A glutamate on a helix, flanked by arginines and lying beside a strand of small nonpolar residues, marked the site on this TusA family sulfurtransferase from a Deltaproteobacteria bacterium. The binder was an antibody Fv, numbered sequentially along each chain. All structures and binding effects here were predicted by computer, not measured.

Target: MHRLRAGHRDDLRARVTPPLELDLRGVKCPLSWAKAKVRLEALPRGAELDLLLDDPQAVRDIPRAAEAAGHHVVAVAHETERWRIRIEA

Starting design: VH: QVQLVQSGAEVKKPGASVKVSCRASGYTFTSHKLHWVRQAPGQGLEWMGWSLPGVGLGNYTQKFQGRVTLTTDTSINTAYMELSRLRPDDTAVYYCARGGGWERFSYAFDPWGQGTLVTVSS VL: QSVLTQPPSASGSPGQSVTISCTGTSNDVGEPNEVSWYQHHPGKAPKLMIYEDNKLFSGVPDRFSGSKSGNTASLTVSGLQAEDEADYYCNSGKNPRSMVFGGGTKLTVL

Heavy-chain CDR-H2 initially covered that glutamate, target E67, and nearby P63 and R64, while CDR-H3 lay along target V74 to A77.

The first variant, heavy-chain S31M/W102K with light-chain Y51L, was expected to be a weaker binder. W102 had covered target A75 to A77, R84 and R86, whereas the other two positions only grazed the target. No reliable pose emerged. Lysine probably suited those arginines poorly.

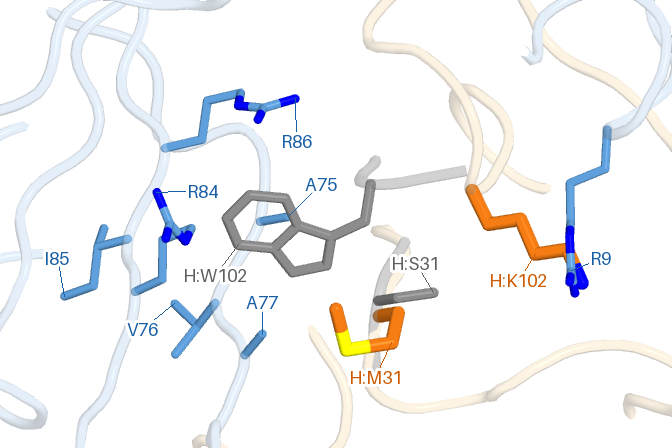
Heavy-chain W102K/S31M near target A75 to A77, R84 and R86, with old side chains gray, new ones orange and target residues blue. These views use one predicted model apiece and draw its polar contacts as dashes; the discussion ignores those that don't recur across predictions.

Heavy-chain L57G/Y107M with light-chain Y51E was also expected to bind more weakly. L57 had rested on the target helix, and Y107 had touched target V74 and hydrogen-bonded to E88. Glycine offers no side chain and methionine no hydroxyl, perhaps explaining why the placement became uncertain.

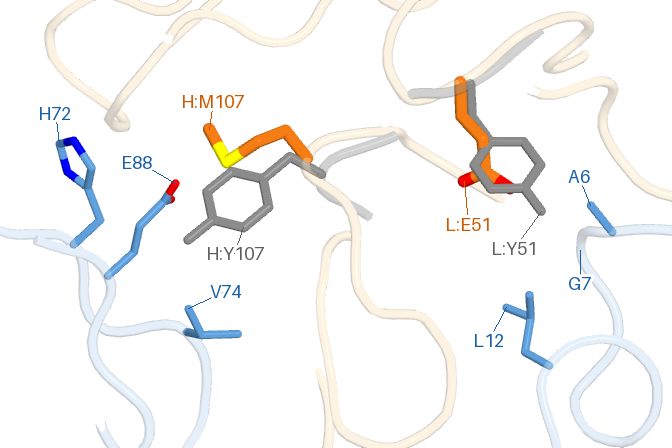
Heavy-chain Y107M and light-chain Y51E on the earlier pose, with target G7, V74 and E88.

Heavy-chain S31T/G54V with light-chain P96K gave what was expected to be a stronger binder, and became the working design. Valine reached target V76 and W83 where glycine had made no lasting contact, plausibly burying nonpolar surface. T31 only brushed target V76, and K96 gave up proline's contact with target H72. As the pose shifted, light-chain R97 gained a hydrogen bond to the target G70 backbone.

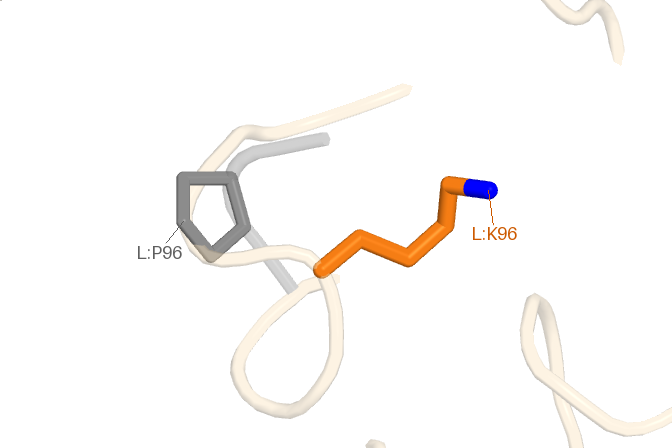
Light-chain P96K, with the old binder overlaid on the new pose.

With heavy-chain W50A/G56W, a weaker binder was expected. W50 had lain against target E67, and the G56 backbone had hydrogen-bonded to target R64. The model could not place this variant confidently, perhaps because one substitution left a gap and the other crowded CDR-H2.

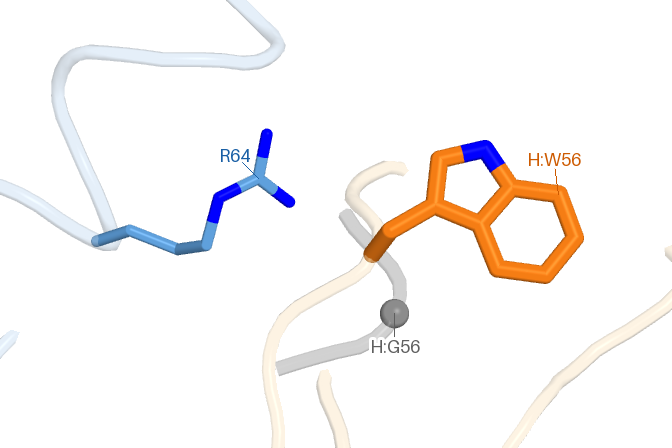
Heavy-chain G56W beside target R64.

Heavy-chain W50A/V55W/E103Y was expected to be a much weaker binder. V55 had sat against target P63 with its backbone bonded to R64, a spot that may be too tight for tryptophan. The W50 ring was again missing, and no dependable pose was found.

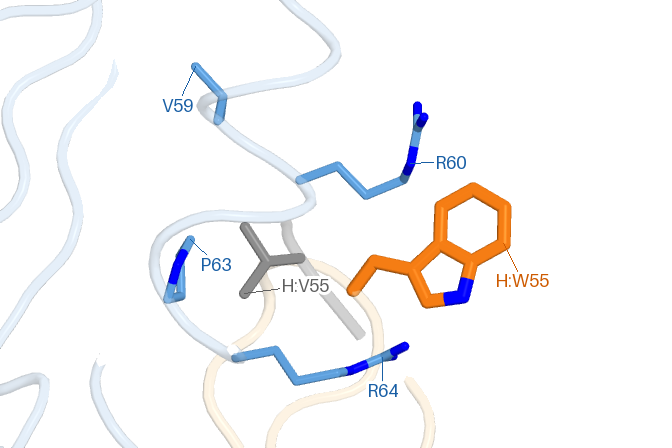
Heavy-chain V55W among target V59, R60, P63 and R64.

Expected binding was about unchanged by heavy-chain T31L with light-chain K94S. Leucine reached target A77, but heavy-chain contacts with target R64, V74 and V76 were lost, possibly cancelling the gain. Neither light-chain K94 nor its replacement held a contact. The working design stayed.

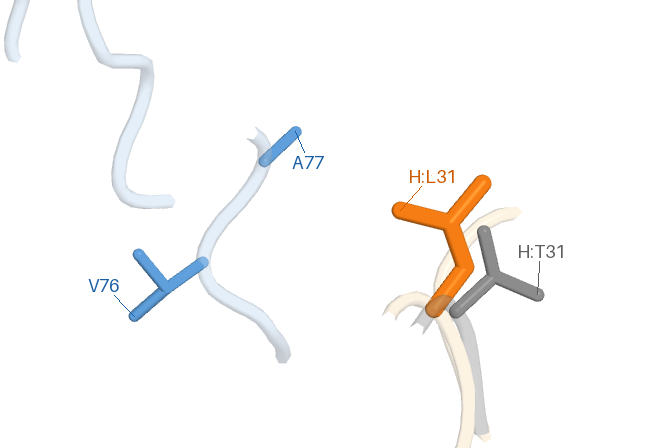
Heavy-chain T31L by target V76 and A77.

A much stronger binder was expected from heavy-chain V55A/W102P with light-chain G93R, which became the working design. R93 formed a salt bridge with target E88 where glycine had offered nothing. The smaller A55 kept valine's contacts and added target R60, suggesting a closer fit to the helix. P102 held none of tryptophan's contacts in the shifted pose, so the gain may have come from the other substitutions.

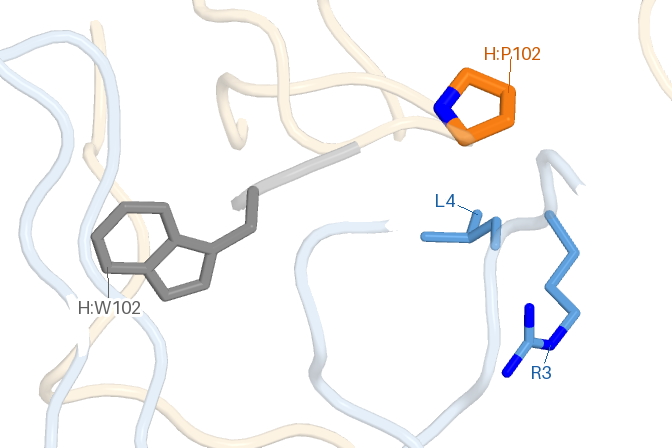
Heavy-chain W102P, with target R3 and L4.

Heavy-chain G26L with light-chain R97D was expected to bind far more weakly. R97 had paired with target E67 and bonded to the G70 and H71 backbones. Aspartate contacted target H72 but put a negative charge beside E67. Since heavy-chain position 26 stayed clear of the target, the charge reversal seemed the likelier cause.

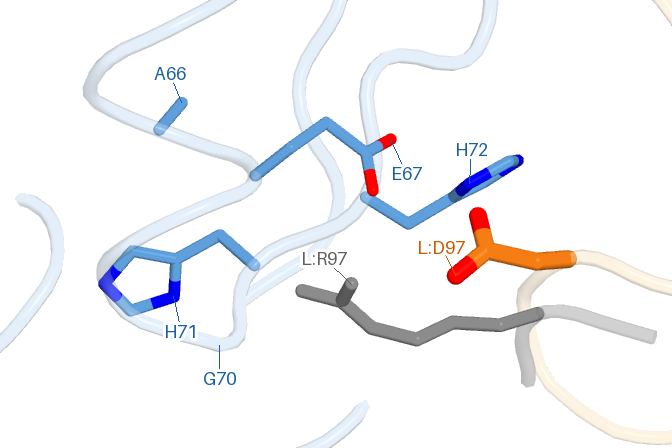
Light-chain R97D near target E67, G70, H71 and H72.

For heavy-chain T31G/R104H, the expectation was again a much weaker binder. Both original residues had bonded to target D10, R104 through a salt bridge, and both had contacted V76. Glycine only skimmed the strand and the shorter, mostly neutral histidine made no stable contact, which probably accounted for the drop.

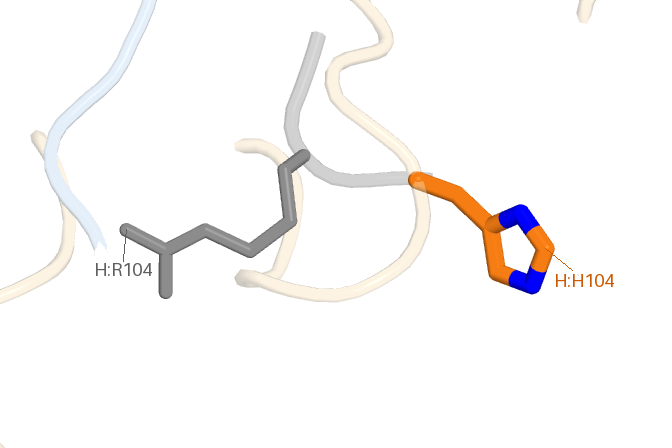
Heavy-chain R104H, with the old binder overlaid on the new pose.

Heavy-chain H32A/S106P was expected to be a stronger binder and took over as the working design. A32 lost a faint contact with target D10, and P106 just reached V74 and A75. The larger change was indirect: heavy-chain P102 now lay along target A75 to A77, R84 and R86. Proline at 106 may have stiffened CDR-H3 in a suitable shape.

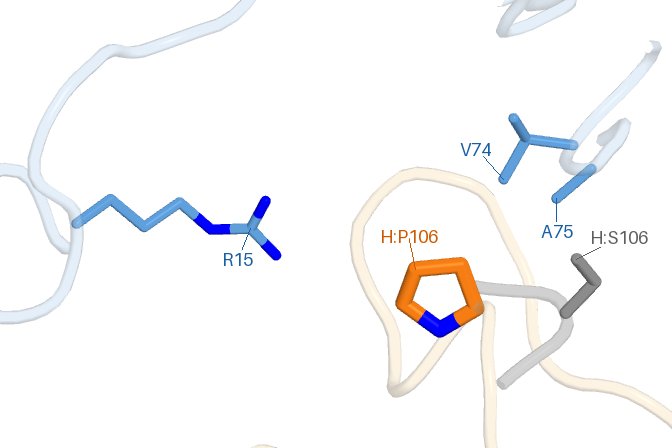
Heavy-chain S106P near target R15, V74 and A75.

Combining heavy-chain W50H/P102V with light-chain E52Q produced what was expected to be a weaker binder. The smaller H50 lost target E67 and hardly reached H72. V102 kept proline's packing but not its backbone hydrogen bond to target R86. Either loss could have mattered, while light-chain position 52 remained outside the interface.

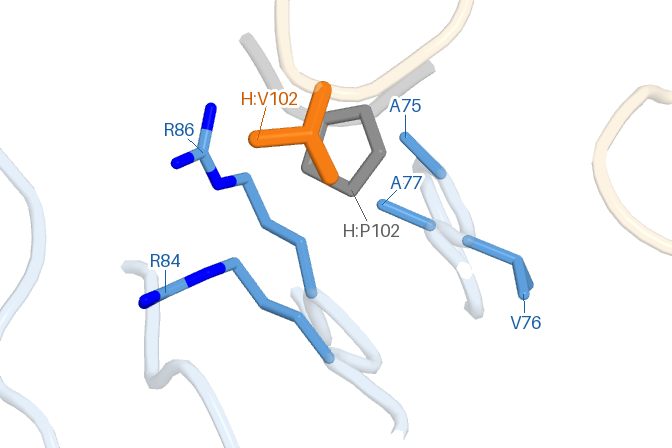
Heavy-chain P102V against target A75 to A77, R84 and R86.

Heavy-chain V54E/P106W with light-chain K96E was expected to be a far weaker binder. V54 had touched nonpolar target V59, and K96 had by now bonded to the target G70 and A89 backbones. Glutamate can neither match that packing nor donate such bonds, and tryptophan added bulk to CDR-H3. The pose was too uncertain to separate these explanations.

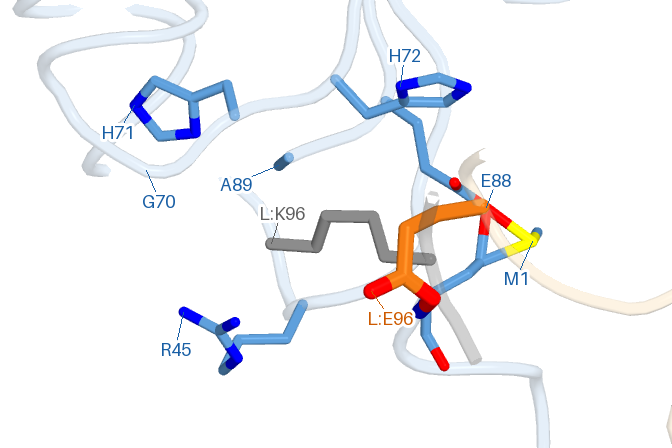
Light-chain K96E near target R45, G70, H72 and A89.

Heavy-chain G100L/P102W with light-chain R97G was expected to bind about as well as the working design, which was retained. W102 covered the same target residues as proline, and L100 made no lasting contact. G97 lost the salt bridge to target E67, but heavy-chain N59 gained a hydrogen bond there, perhaps compensating.

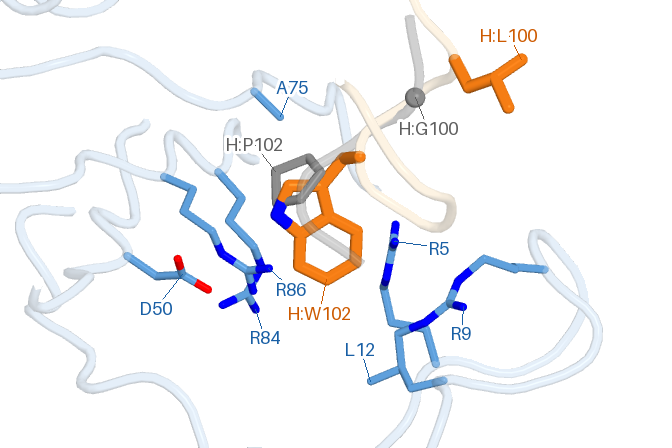
Heavy-chain P102W/G100L with target D50, A75, R84 and R86.

A weaker binder was expected from heavy-chain L57V with light-chain E52Q/R97H. V57 kept leucine's helix contacts, and H97 still touched target H72 but lost arginine's bonds to E67 and H71. No new partner for target E67 appeared this time, which may explain the decline.

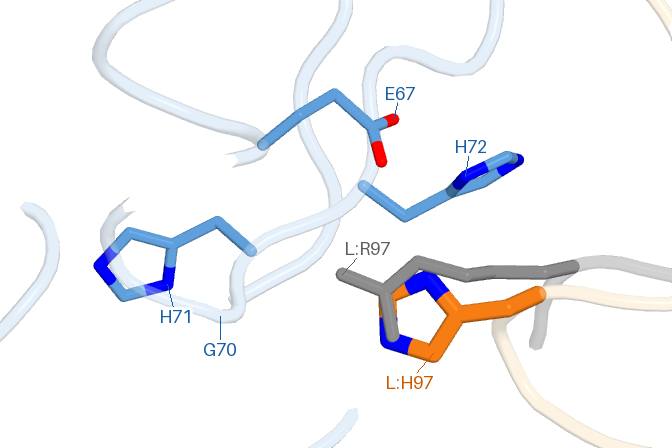
Light-chain R97H beside target E67, G70, H71 and H72.

Heavy-chain W50Y/P102E with light-chain R93S was likewise expected to weaken binding. Y50 exchanged packing on target E67 and H72 for a hydrogen bond to E67. E102 only grazed target A75 and V76, without pairing with the nearby arginines, and S93 lost the salt bridge to target E88. One new bond apparently could not offset these losses.

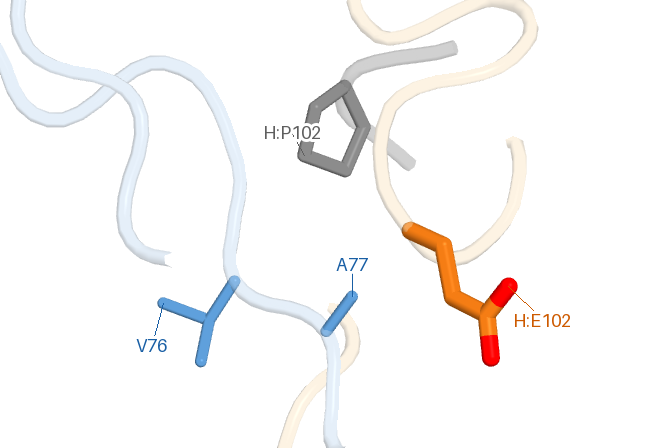
Heavy-chain P102E by target V76 and A77.

Heavy-chain P102S with light-chain R93L/K96R was expected to be a weaker binder. Serine kept only a faint contact with target A75, and leucine could not pair with target E88. R96 took over that salt bridge but gave up lysine's backbone bonds, so restoring the charge pair was apparently not enough.

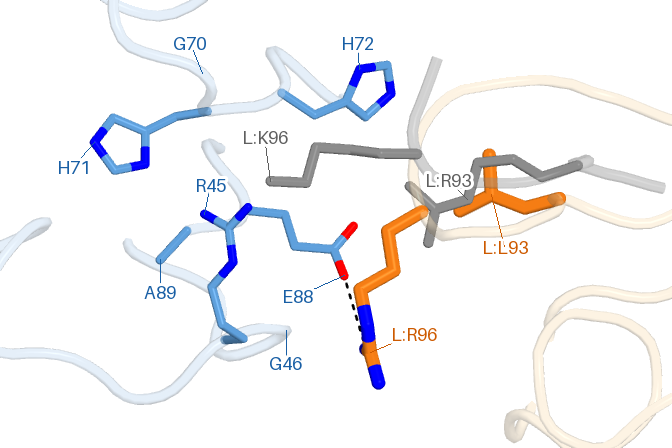
Light-chain K96R/R93L near target R45, G46, H72 and E88.

The best design carried heavy-chain S31T/H32A/G54V/V55A/W102P/S106P and light-chain G93R/P96K. It had a confidently predicted interface and was expected to be a much stronger binder than the start.

Final design: VH: QVQLVQSGAEVKKPGASVKVSCRASGYTFTTAKLHWVRQAPGQGLEWMGWSLPVAGLGNYTQKFQGRVTLTTDTSINTAYMELSRLRPDDTAVYYCARGGGPERFPYAFDPWGQGTLVTVSS VL: QSVLTQPPSASGSPGQSVTISCTGTSNDVGEPNEVSWYQHHPGKAPKLMIYEDNKLFSGVPDRFSGSKSGNTASLTVSGLQAEDEADYYCNSRKNKRSMVFGGGTKLTVL

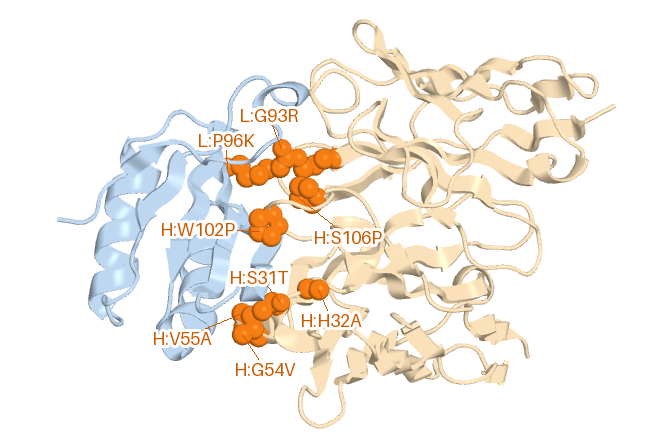
The final complex, target pale blue and binder pale orange, with substituted side chains as orange spheres.

Substitutions always came in groups, so individual preferences remained inferences. Against the target helix from V59 to E67, the predictions favored nonpolar heavy-chain residues: W50, V54, a small A55 and L57. Along target A75 to A77, they favored proline or tryptophan at heavy-chain 102, with P106 nearby and heavy-chain K33 bonding to the target V73 and V74 backbones. On the light chain they favored positive side chains: R93 for target E88, K96 for exposed backbone, and R97 for target E67, though R97 was dispensable in one variant. They argued against acids at light-chain 96 or 97, bulk at heavy-chain 55 or 56, shrinking heavy-chain W50, and charged or small polar residues at heavy-chain 102.